# Antibody edits against a bacterial putative addiction module antidote protein

A phenylalanine in a loop near the N terminus of the target, a bacterial putative addiction module antidote protein, was the landmark of this site. The starting antibody Fv met it with hydrophobic side chains from the heavy chain and a backbone hydrogen bond from the light chain. The structures and binding effects described here were all predicted by computer, and none was measured in a laboratory.

Target sequence: MPIMTNPFDPADYLTDEESRAEYLRLSFESGDAAEIAEGLGTVARALGMSRIATDAHLSRPALYRALARDGNPSLDTILRVIKALDLQLTVRPAQRQSEPAS

Starting antibody: VH: QVQLVQSGAEVKKPGASVKVSCKASGYSLTDVFFNWMRQAPGQGLEWMGWIHLSDGKTKYADKFQGRVTFTLDTSISTAYMELSRLRSDDTAVYYCARFTLHYETLVYWGQGTLVTVSS VL: DVVMTQSPLSLPVTLGQPASISCRSSQSLDDSYGITLLHWYLQKPGQSPQLLIYKASRRFSGVPDRFSGSGSGTDFTLKISRVEAEDVGVYYCMQTITESLTFGQGTKLEIK

Here is the predicted structure of the unmutated complex.
């Protein structure tokens, strides 16, 4: 049997609200649904999947499936998870690629 | 935008020590480790270890255990790598890089510091 | 430590032609959440390494789409669909599945 080394898990380092919010900001900034679902899953793991499932009113298996990279969660699911994470989702105008700032 | 600026080139004799600094300008809340690598002339990249930004815990590659020390001065956003009992085969370019949690890898690297050890 | 083995170590390529670099690891780089922790770097002559591909297949910001990565488990490939002069340098694979990071030996890409 091969000897496995200790795996790294980014959830172990998401120990405060600000780091978790910044992690998710990068996930959303990617514009990729798979990366967003994955990022929500990582932050949910950092806080405890059972707790987040309870607070989002989802079964634990449903939460795991939804927040896998290929989970394709509904908007309702995303909003429930965001609320369970004690975060709010807002929008702002996109910054257009323009001439150098004056 | 994180930039890492390293201290200048050093020339040392065998048996001496060298201390290389790496100053970060800019900061990301998901940067968790400063990592140190080196590259001997004409050779590949070699990982030396990391230091955890928030608690100062270190991990050293086995090859360097006992000769290398990483420290931080958080007040000036600077990491240090000190390598002792230098040998001629420690001649290399030394790099720092920040491990960014979201990418789970090294994203921004310093410009490198040449350390030459000659007898 | 996880051993990373690249091939070829030297890769002369005709400008405009495709290139392919292989990386093999001594253990799986897939974590328990289905994330593959294999990354690709380019070190151009006289420069620091720069991130090209993270997590096997994801292009870092600003990296041209002629670069693509693939693979899982222990076998990984970096491809360049049409090599340009600016692609000259040494390519490294690197793993972050463990606390101790390791690089492949490097693949030097040169224009013939």
């Amino acid at each position: 049997m091969p000897i496995m080394t200790n795996p790294f898990d980014p959830a172990d380092y998401l120990t405060d609200e600000e780091s978790r919010a910044e992690y998710l900001r990068l996930s959303f900034e990617s514009g990729d649904a798979a990366e967003i679902a994955e990022g929500l899953g990582t932050v949910a793991r950092a806080l405890g999947m059972s707790r987040i499932a309870t607070d989002a009113h989802l079964s634990r298996p449903a939460l795991y499936r939804a927040l896998a990279r290929d989970g394709n969660p509904s908007l309702d699911t995303i909003l429930r998870v965001i609320k369970a994470l004690d975060l709010q989702l807002t929008v702002r105008p996109a910054q257009r690629q323009s001439e150098p700032a004056s | 935008q994180v930039q890492l600026v390293q201290s200048g080139a050093e020339v040392k004799k065998p048996g001496a020590s060298v201390k290389v600094s790496c100053k970060a300008s800019g900061y990301s809340l998901t940067d968790v480790f400063f990592n140190w690598m080196r590259q001997a002339p004409g050779q590949g990249l070699e990982w030396m270890g990391w230091i955890h930004l928030s608690d100062g815990k270190t991990k050293y590659a086995d090859k360097f255990q006992g000769r290398v020390t990483f420290t931080l001065d958080t007040s000036i956003s600077t990491a240090y790598m000190e390598l002792s009992r230098l040998r001629s085969d420690d001649t290399a370019v030394y790099y720092c890089a920040r491990f960014t949690l979201h990418y789970e890898t090294l994203v921004y690297w310093g410009q490198g510091t040449l350390v030459t050890v000659s007898s | 430590d996880v051993v990373m083995t690249q091939s070829p170590l030297s890769l002369p390529v005709t400008l405009g032609q495709p290139a392919s670099i292989s990386c093999r690891s001594s253990q799986s780089l897939d974590d328990s959440y289905g994330i593959t922790l294999l990354h690709w770097y380019l070190q151009k002559p006289g420069q620091s390494p720069q991130l090209l591909i993270y997590k096997a297949s994801r292009r870092f910001s600003g990296v041209p789409d002629r670069f693509s990565g693939s693979g899982s488990g222990t076998d990984f490939t970096l491809k360049i669909s049409r090599v340009e002069a600016e692609d000259v340098g040494v390519y490294y694979c690197m793993q972050t599945i463990t606390e101790s990071l390791t690089f492949g030996q490097g693949t030097k890409l040169e224009i013939k």

Numbering is sequential along each chain and follows no antibody scheme. Besides that phenylalanine, target F8, the heavy chain covered helical target residues including P10, Y13, Y23 and L26. The light chain mostly faced polar target residues: T5, D9, E35, E38 and R45. Each design made one edit to the baseline, meaning the best design up to that point, and was compared with it.

## Heavy-chain T30L

Heavy-chain T30L outperformed the starting antibody in silico and became the baseline. The CDR-H1 threonine had rested against target E22 and Y23. Leucine kept both contacts and reached target S19, which the neighbouring heavy-chain L29 now also touched. The longer, nonpolar side chain probably covered this helical surface more fully.

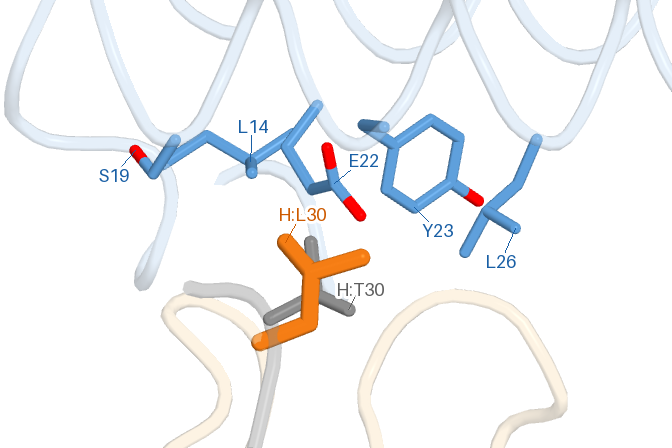
Heavy-chain T30L is shown with the old side chain in gray, the new one in orange, and target L14, S19, E22, Y23 and L26 in blue. The close-ups each come from a single predicted structure, whose polar contacts are dashed; only those that persist from model to model count as bonds in the text.

## Light-chain Q27T

Predicted binding was about the same with light-chain Q27T, and the baseline stood. This CDR-L1 glutamine had hydrogen-bonded to target T5 in the starting antibody but only grazed it in the baseline. The shorter threonine made no consistent contact, so there was probably little to lose. Elsewhere, heavy-chain L29 left target S19, and heavy-chain H102 stopped leaning on target E35.

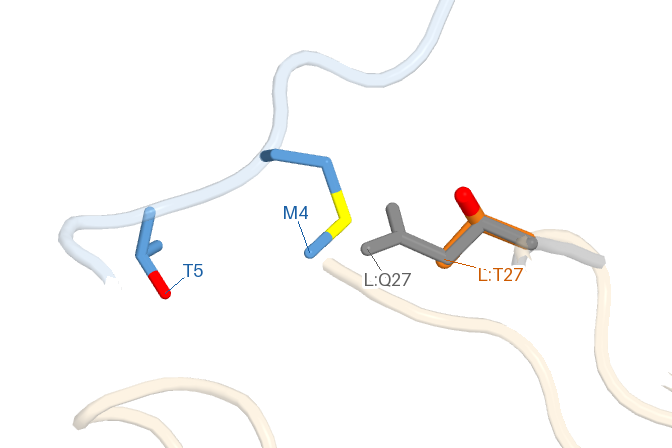
Light-chain Q27T is shown with target M4 and T5.

## Heavy-chain H52R

With heavy-chain H52R, computed binding went up, and the edit joined T30L in the baseline. Histidine at this CDR-H2 position had lain against target Y13. Arginine preserved that packing and added a hydrogen bond to the same residue. Its length and flexibility plausibly let it place a donor where the compact histidine ring could not.

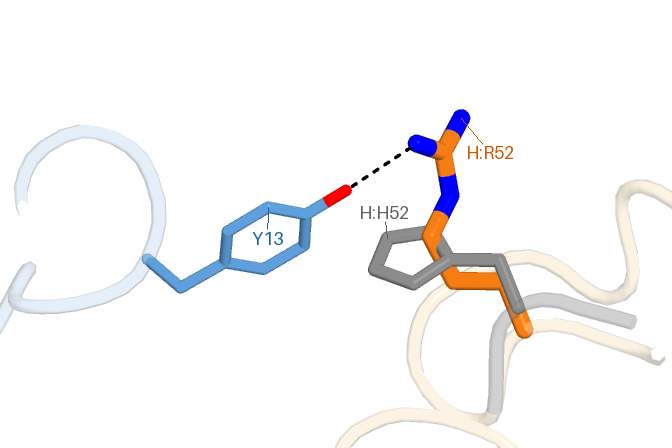
Heavy-chain H52R is shown beside target Y13.

## Heavy-chain F33Y

Heavy-chain F33Y ranked level with the baseline and was not kept. In CDR-H1, tyrosine retained the phenylalanine's contact with target F8 while adding packing and a hydrogen bond to target Y13. New contacts also appeared at target M4 and N6. However, heavy-chain R52 lost its hydrogen bond to target Y13, and heavy-chain L101 came away from target F8 and Y23, so gains and losses may have cancelled.

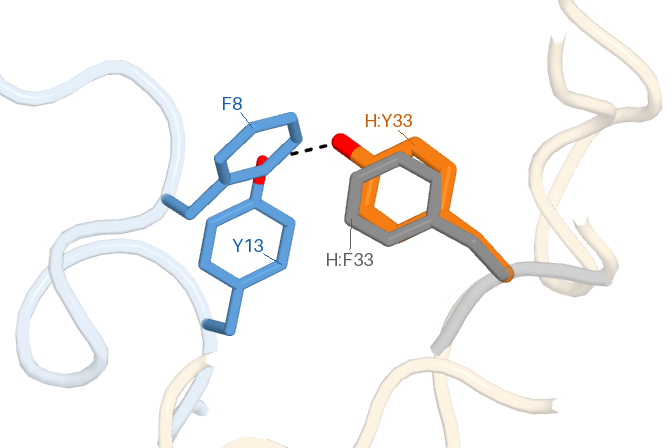
Heavy-chain F33Y appears with target F8 and Y13.

## Light-chain Q27M

Light-chain Q27M left predicted affinity essentially unchanged and was set aside. Glutamine had no lasting hold on the target in this baseline, and methionine found none either. Together with the threonine result, this suggested a position too peripheral for its side-chain chemistry to matter much.

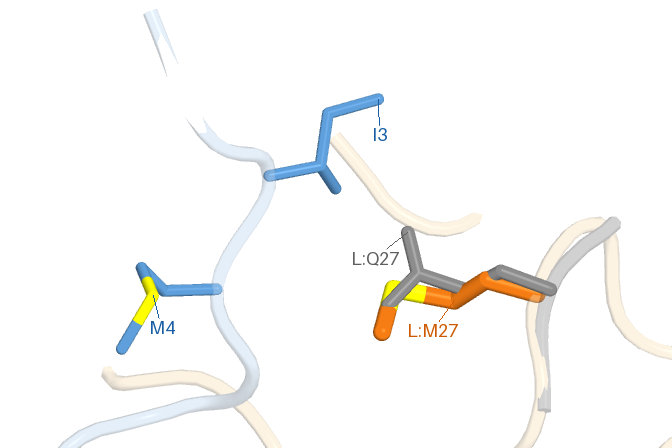
Light-chain Q27M is drawn with target I3 and M4.

## Light-chain I97F

Computed binding held steady with light-chain I97F, so isoleucine stayed. That CDR-L3 residue had only brushed target P7, and phenylalanine made similarly faint contact with target T5 and P7. The larger ring apparently found no pocket along this loop in which to bury its extra surface.

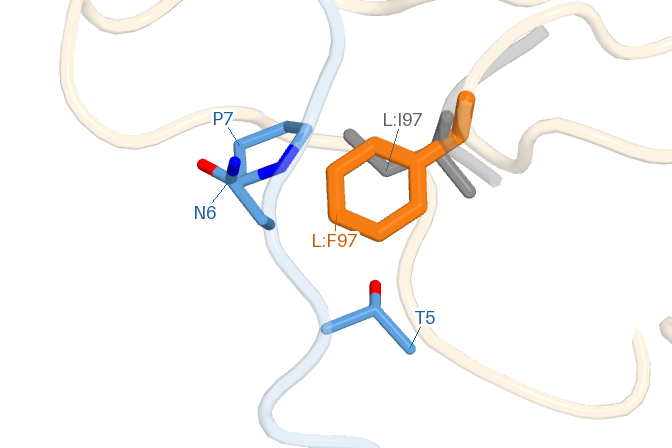
Light-chain I97F is shown with target T5, N6 and P7.

## Light-chain I97V

The design carrying light-chain I97V performed like the baseline in silico and did not replace it. Valine exchanged isoleucine's glancing contact with target P7 for an equally slight one with target N6. Removing a carbon probably cost little because the side chain was hardly engaged.

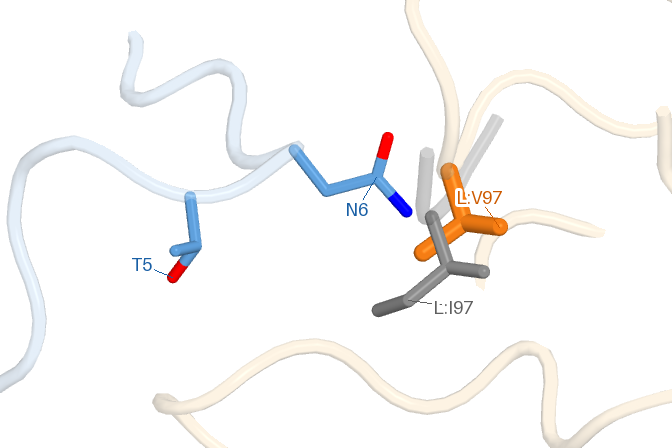
Light-chain I97V appears with target T5 and N6.

## Heavy-chain E104W

Predicted affinity was no clearly higher or lower with heavy-chain E104W, which was not carried forward. The CDR-H3 glutamate had touched target F8 and P10, and tryptophan extended this to target D9 and Y13. The antibody shifted on the target, gaining contacts at target S27 and E35 while heavy-chain L101 lost target F8. The bulky ring may have rearranged the interface without improving its overall fit.

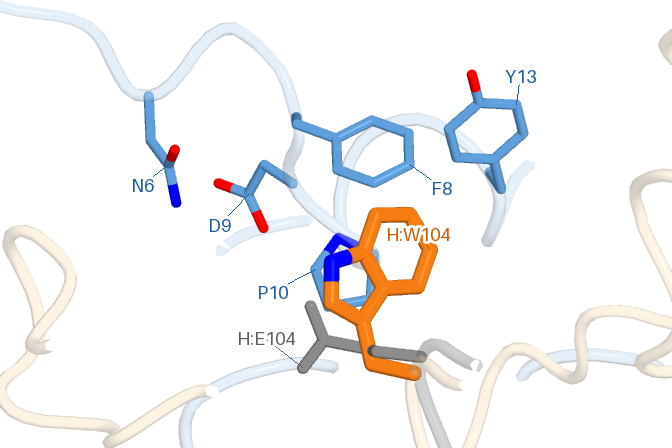
Heavy-chain E104W is shown with target N6, F8, D9, P10 and Y13.

## Heavy-chain H102V

Heavy-chain H102V underperformed in silico, and the baseline kept its histidine. That CDR-H3 residue had sat against target Y23 and L26 while hydrogen-bonding to both the side chain and the backbone of target S27. Valine maintained the packing but had no polar side-chain atoms to make those bonds. Their loss was the likely reason for the weaker predicted binding.

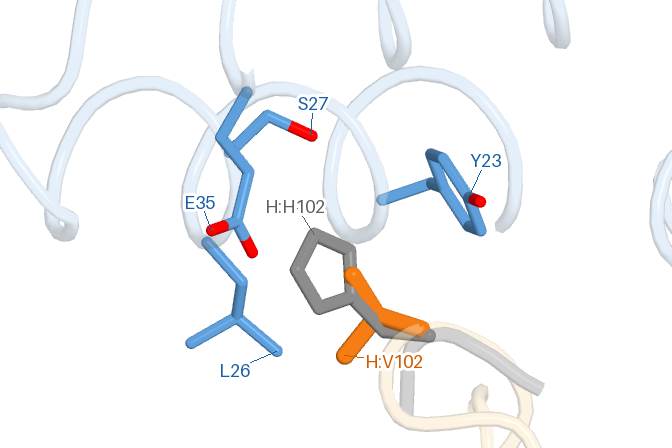
Heavy-chain H102V is drawn with target Y23, L26, S27 and E35.

## Heavy-chain F99I

Heavy-chain F99I made no clear difference to computed binding and was not adopted. Both phenylalanine and isoleucine met target F8 from this CDR-H3 position, suggesting that a hydrophobic side chain sufficed without a ring. Contacts formed elsewhere at target M4 and N6, while heavy-chain V32 lost target Y13 and heavy-chain L101 lost target F8.

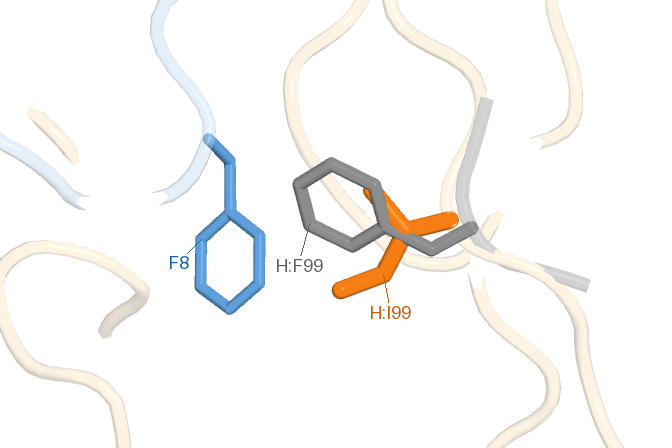
Heavy-chain F99I is shown beside target F8.

## Light-chain K55N

With light-chain K55N, the design ranked about the same, leaving the baseline in place. The CDR-L2 lysine had formed a salt bridge with target E38 at the start, but by now scarcely reached it. Neutral asparagine had no stable target partner, and small contacts arose elsewhere at target N6, E35 and R69. The lysine's charge seemed to contribute little in this setting.

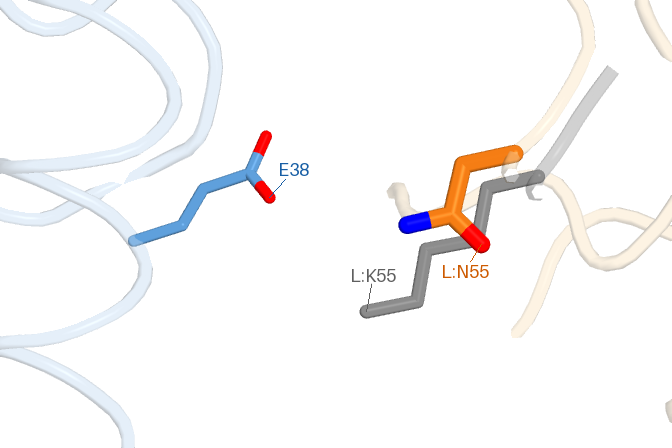
Light-chain K55N appears with target E38.

## Heavy-chain L101I

Predicted binding was stronger with heavy-chain L101I, making heavy-chain T30L/H52R/L101I the baseline. The CDR-H3 leucine had touched target F8, P10, Y13, L14 and Y23, whereas isoleucine kept only F8, P10 and Y13. Elsewhere, heavy-chain E104 gained a hydrogen bond to target N6, light-chain Y33 gained one to target R45, and light-chain T96 settled against target F8. Heavy-chain R52 lost its hydrogen bond to target Y13.

The smaller local footprint did not explain the improvement. Isoleucine branches closer to the backbone and may have seated the loop in a way that helped other residues.

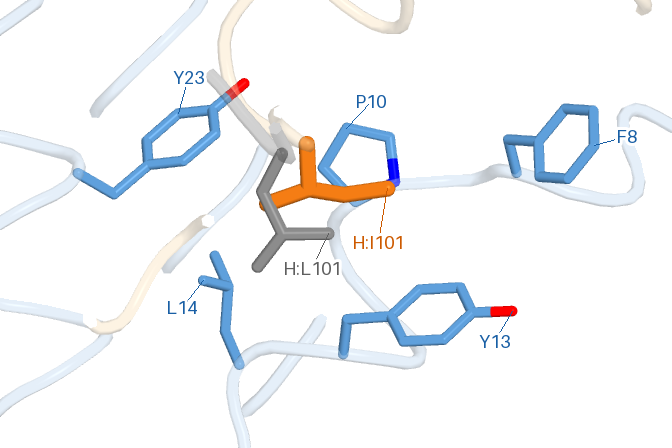
Heavy-chain L101I is shown with target F8, P10, Y13, L14 and Y23.

## Light-chain I97L

Light-chain I97L matched the new baseline in predicted affinity and was left out. Isoleucine now rested on target M4, whereas leucine only skimmed target N6 and P7. Target F8 lost light-chain T96 as a partner but gained heavy-chain W50. As with phenylalanine and valine, side-chain shape at this position appeared to matter little.

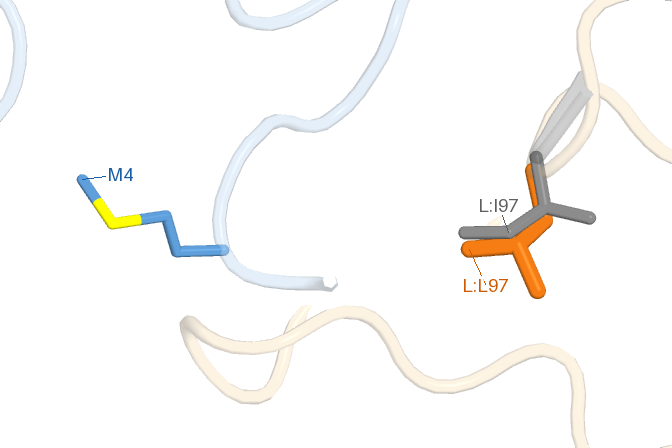
Light-chain I97L is drawn with target M4.

## Light-chain Y33L

Computed binding hardly moved with light-chain Y33L, and tyrosine was retained. From CDR-L1 it had lain against target R45 and hydrogen-bonded to it, while leucine made only marginal contact with target R45 and R69. Light-chain K55 regained its salt bridge to target E38 and light-chain I35 reached target R69, which may have compensated. Against that, heavy-chain E104 came near the like-charged target E38, and light-chain I97 left target M4.

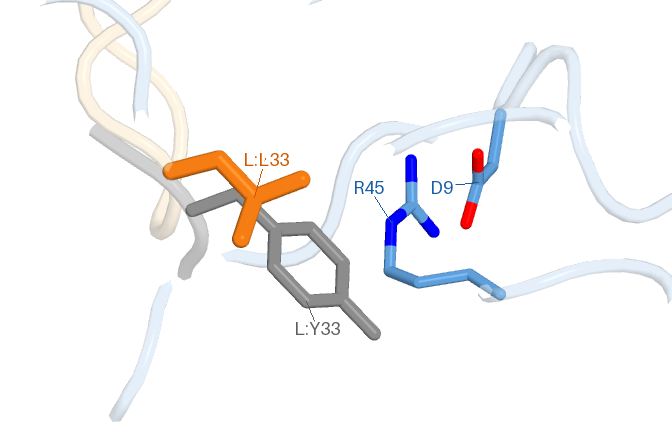
Light-chain Y33L appears with target D9 and R45.

## Heavy-chain F33L

Heavy-chain F33L ranked alongside the baseline and was not taken up. Phenylalanine now touched both target F8 and Y13, and leucine reached only F8. Heavy-chain R52 recovered its hydrogen bond to target Y13, perhaps offsetting that loss. Target F8 also gained heavy-chain W50 while losing light-chain T96 and L101. Every side chain tried here kept the F8 contact, which may explain the tolerance.

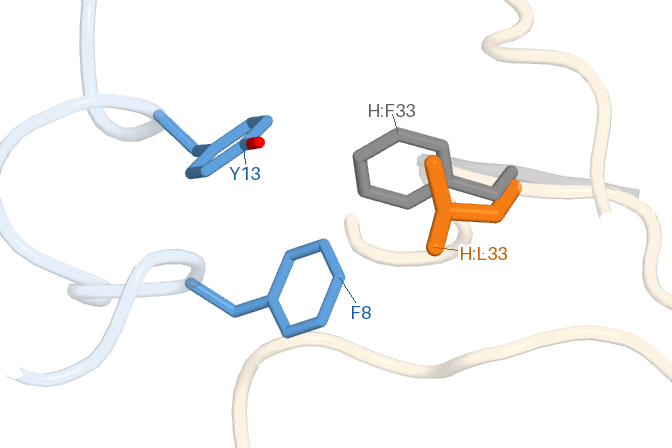
Heavy-chain F33L is shown with target F8 and Y13.

## Light-chain L37V

Predicted binding stayed much the same with light-chain L37V, so the baseline was unchanged. The CDR-L1 leucine had pressed against target N6, which the shorter valine only just reached. Light-chain I97 also lost target M4. Nonpolar contact with a polar asparagine was probably a minor contribution.

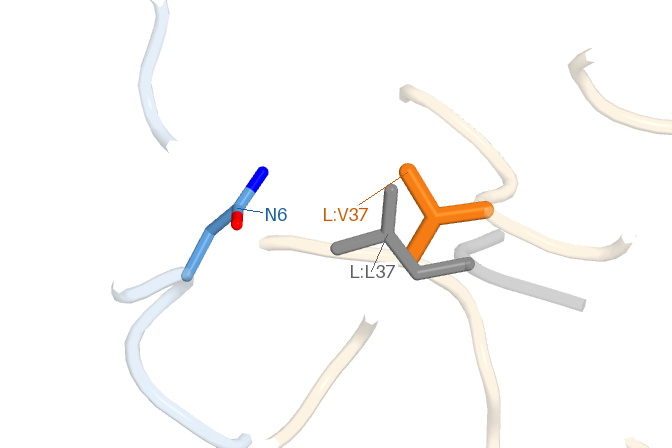
Light-chain L37V is drawn with target N6.

## Heavy-chain E104Q

Heavy-chain E104Q performed on a par with the baseline in silico and was not kept. Glutamine stayed against target P10 but hydrogen-bonded to the backbone of target F8 instead of to N6, consistent with an amide's ability to donate. The light chain gained contacts at target E35, E38 and R69 and lost one at M4, while its R58 moved clear of the like-charged target R69. Taken with the tryptophan result, this suggested that position 104 did not need a negative charge.

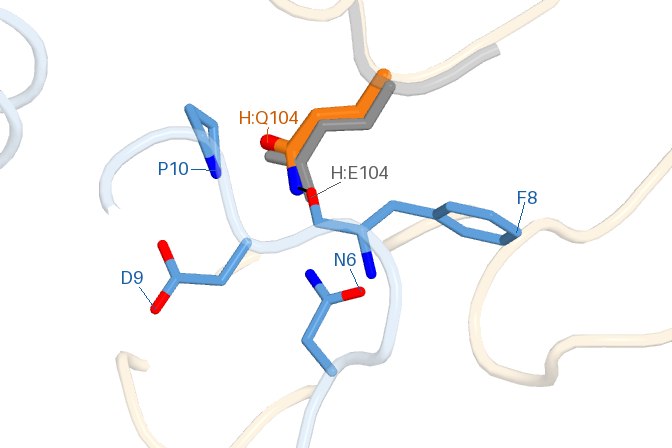
Heavy-chain E104Q appears with target N6, F8, D9 and P10.

## Heavy-chain T30L/H52R/L101I

The best design overall carried heavy-chain T30L/H52R/L101I with an unchanged light chain. It ranked far better than the starting antibody, and its interface was predicted with confidence.

Final antibody: VH: QVQLVQSGAEVKKPGASVKVSCKASGYSLLDVFFNWMRQAPGQGLEWMGWIRLSDGKTKYADKFQGRVTFTLDTSISTAYMELSRLRSDDTAVYYCARFTIHYETLVYWGQGTLVTVSS VL: DVVMTQSPLSLPVTLGQPASISCRSSQSLDDSYGITLLHWYLQKPGQSPQLLIYKASRRFSGVPDRFSGSGSGTDFTLKISRVEAEDVGVYYCMQTITESLTFGQGTKLEIK

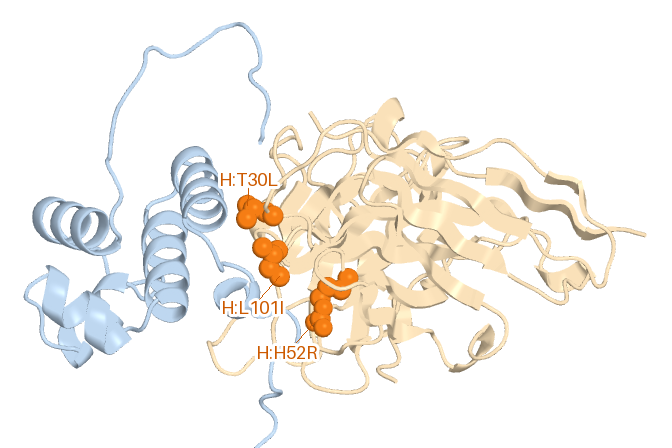
The whole final complex is shown with the target in pale blue, the antibody in pale orange, and the heavy-chain T30L/H52R/L101I side chains as orange spheres.

## What this target wants from a binder

The predictions favored hydrophobic cover over target F8, P10 and Y13, supplied chiefly by heavy-chain F33, F99 and I101, with light-chain T96 and L101 also bordering F8. Heavy-chain position 33 accepted tyrosine or leucine and position 99 accepted isoleucine. Shape mattered more at heavy-chain 101, where isoleucine ranked above leucine. Beside target Y13, arginine was preferred to histidine at heavy-chain 52, although it was not among the final model's steady contacts, leaving its role uncertain.

Along the helix from target S19 to S27, the models favored leucine over threonine at heavy-chain 30. At heavy-chain 102 they favored histidine, which could both pack and hydrogen-bond to target S27. Giving up that polar function was the change to avoid, as valine there was the only edit that lowered predicted affinity.

The light chain supplied a polar rim, with its D31, Y33, Y54 and R58 meeting target N6, R45, E35 and E38, respectively. None of the edits at light-chain 27, 33, 37, 55 or 97 clearly moved computed binding, nor did extra bulk at heavy-chain 104. Added contacts alone were therefore a poor guide, and the predictions responded most to the side chains at heavy-chain 30, 52, 101 and 102.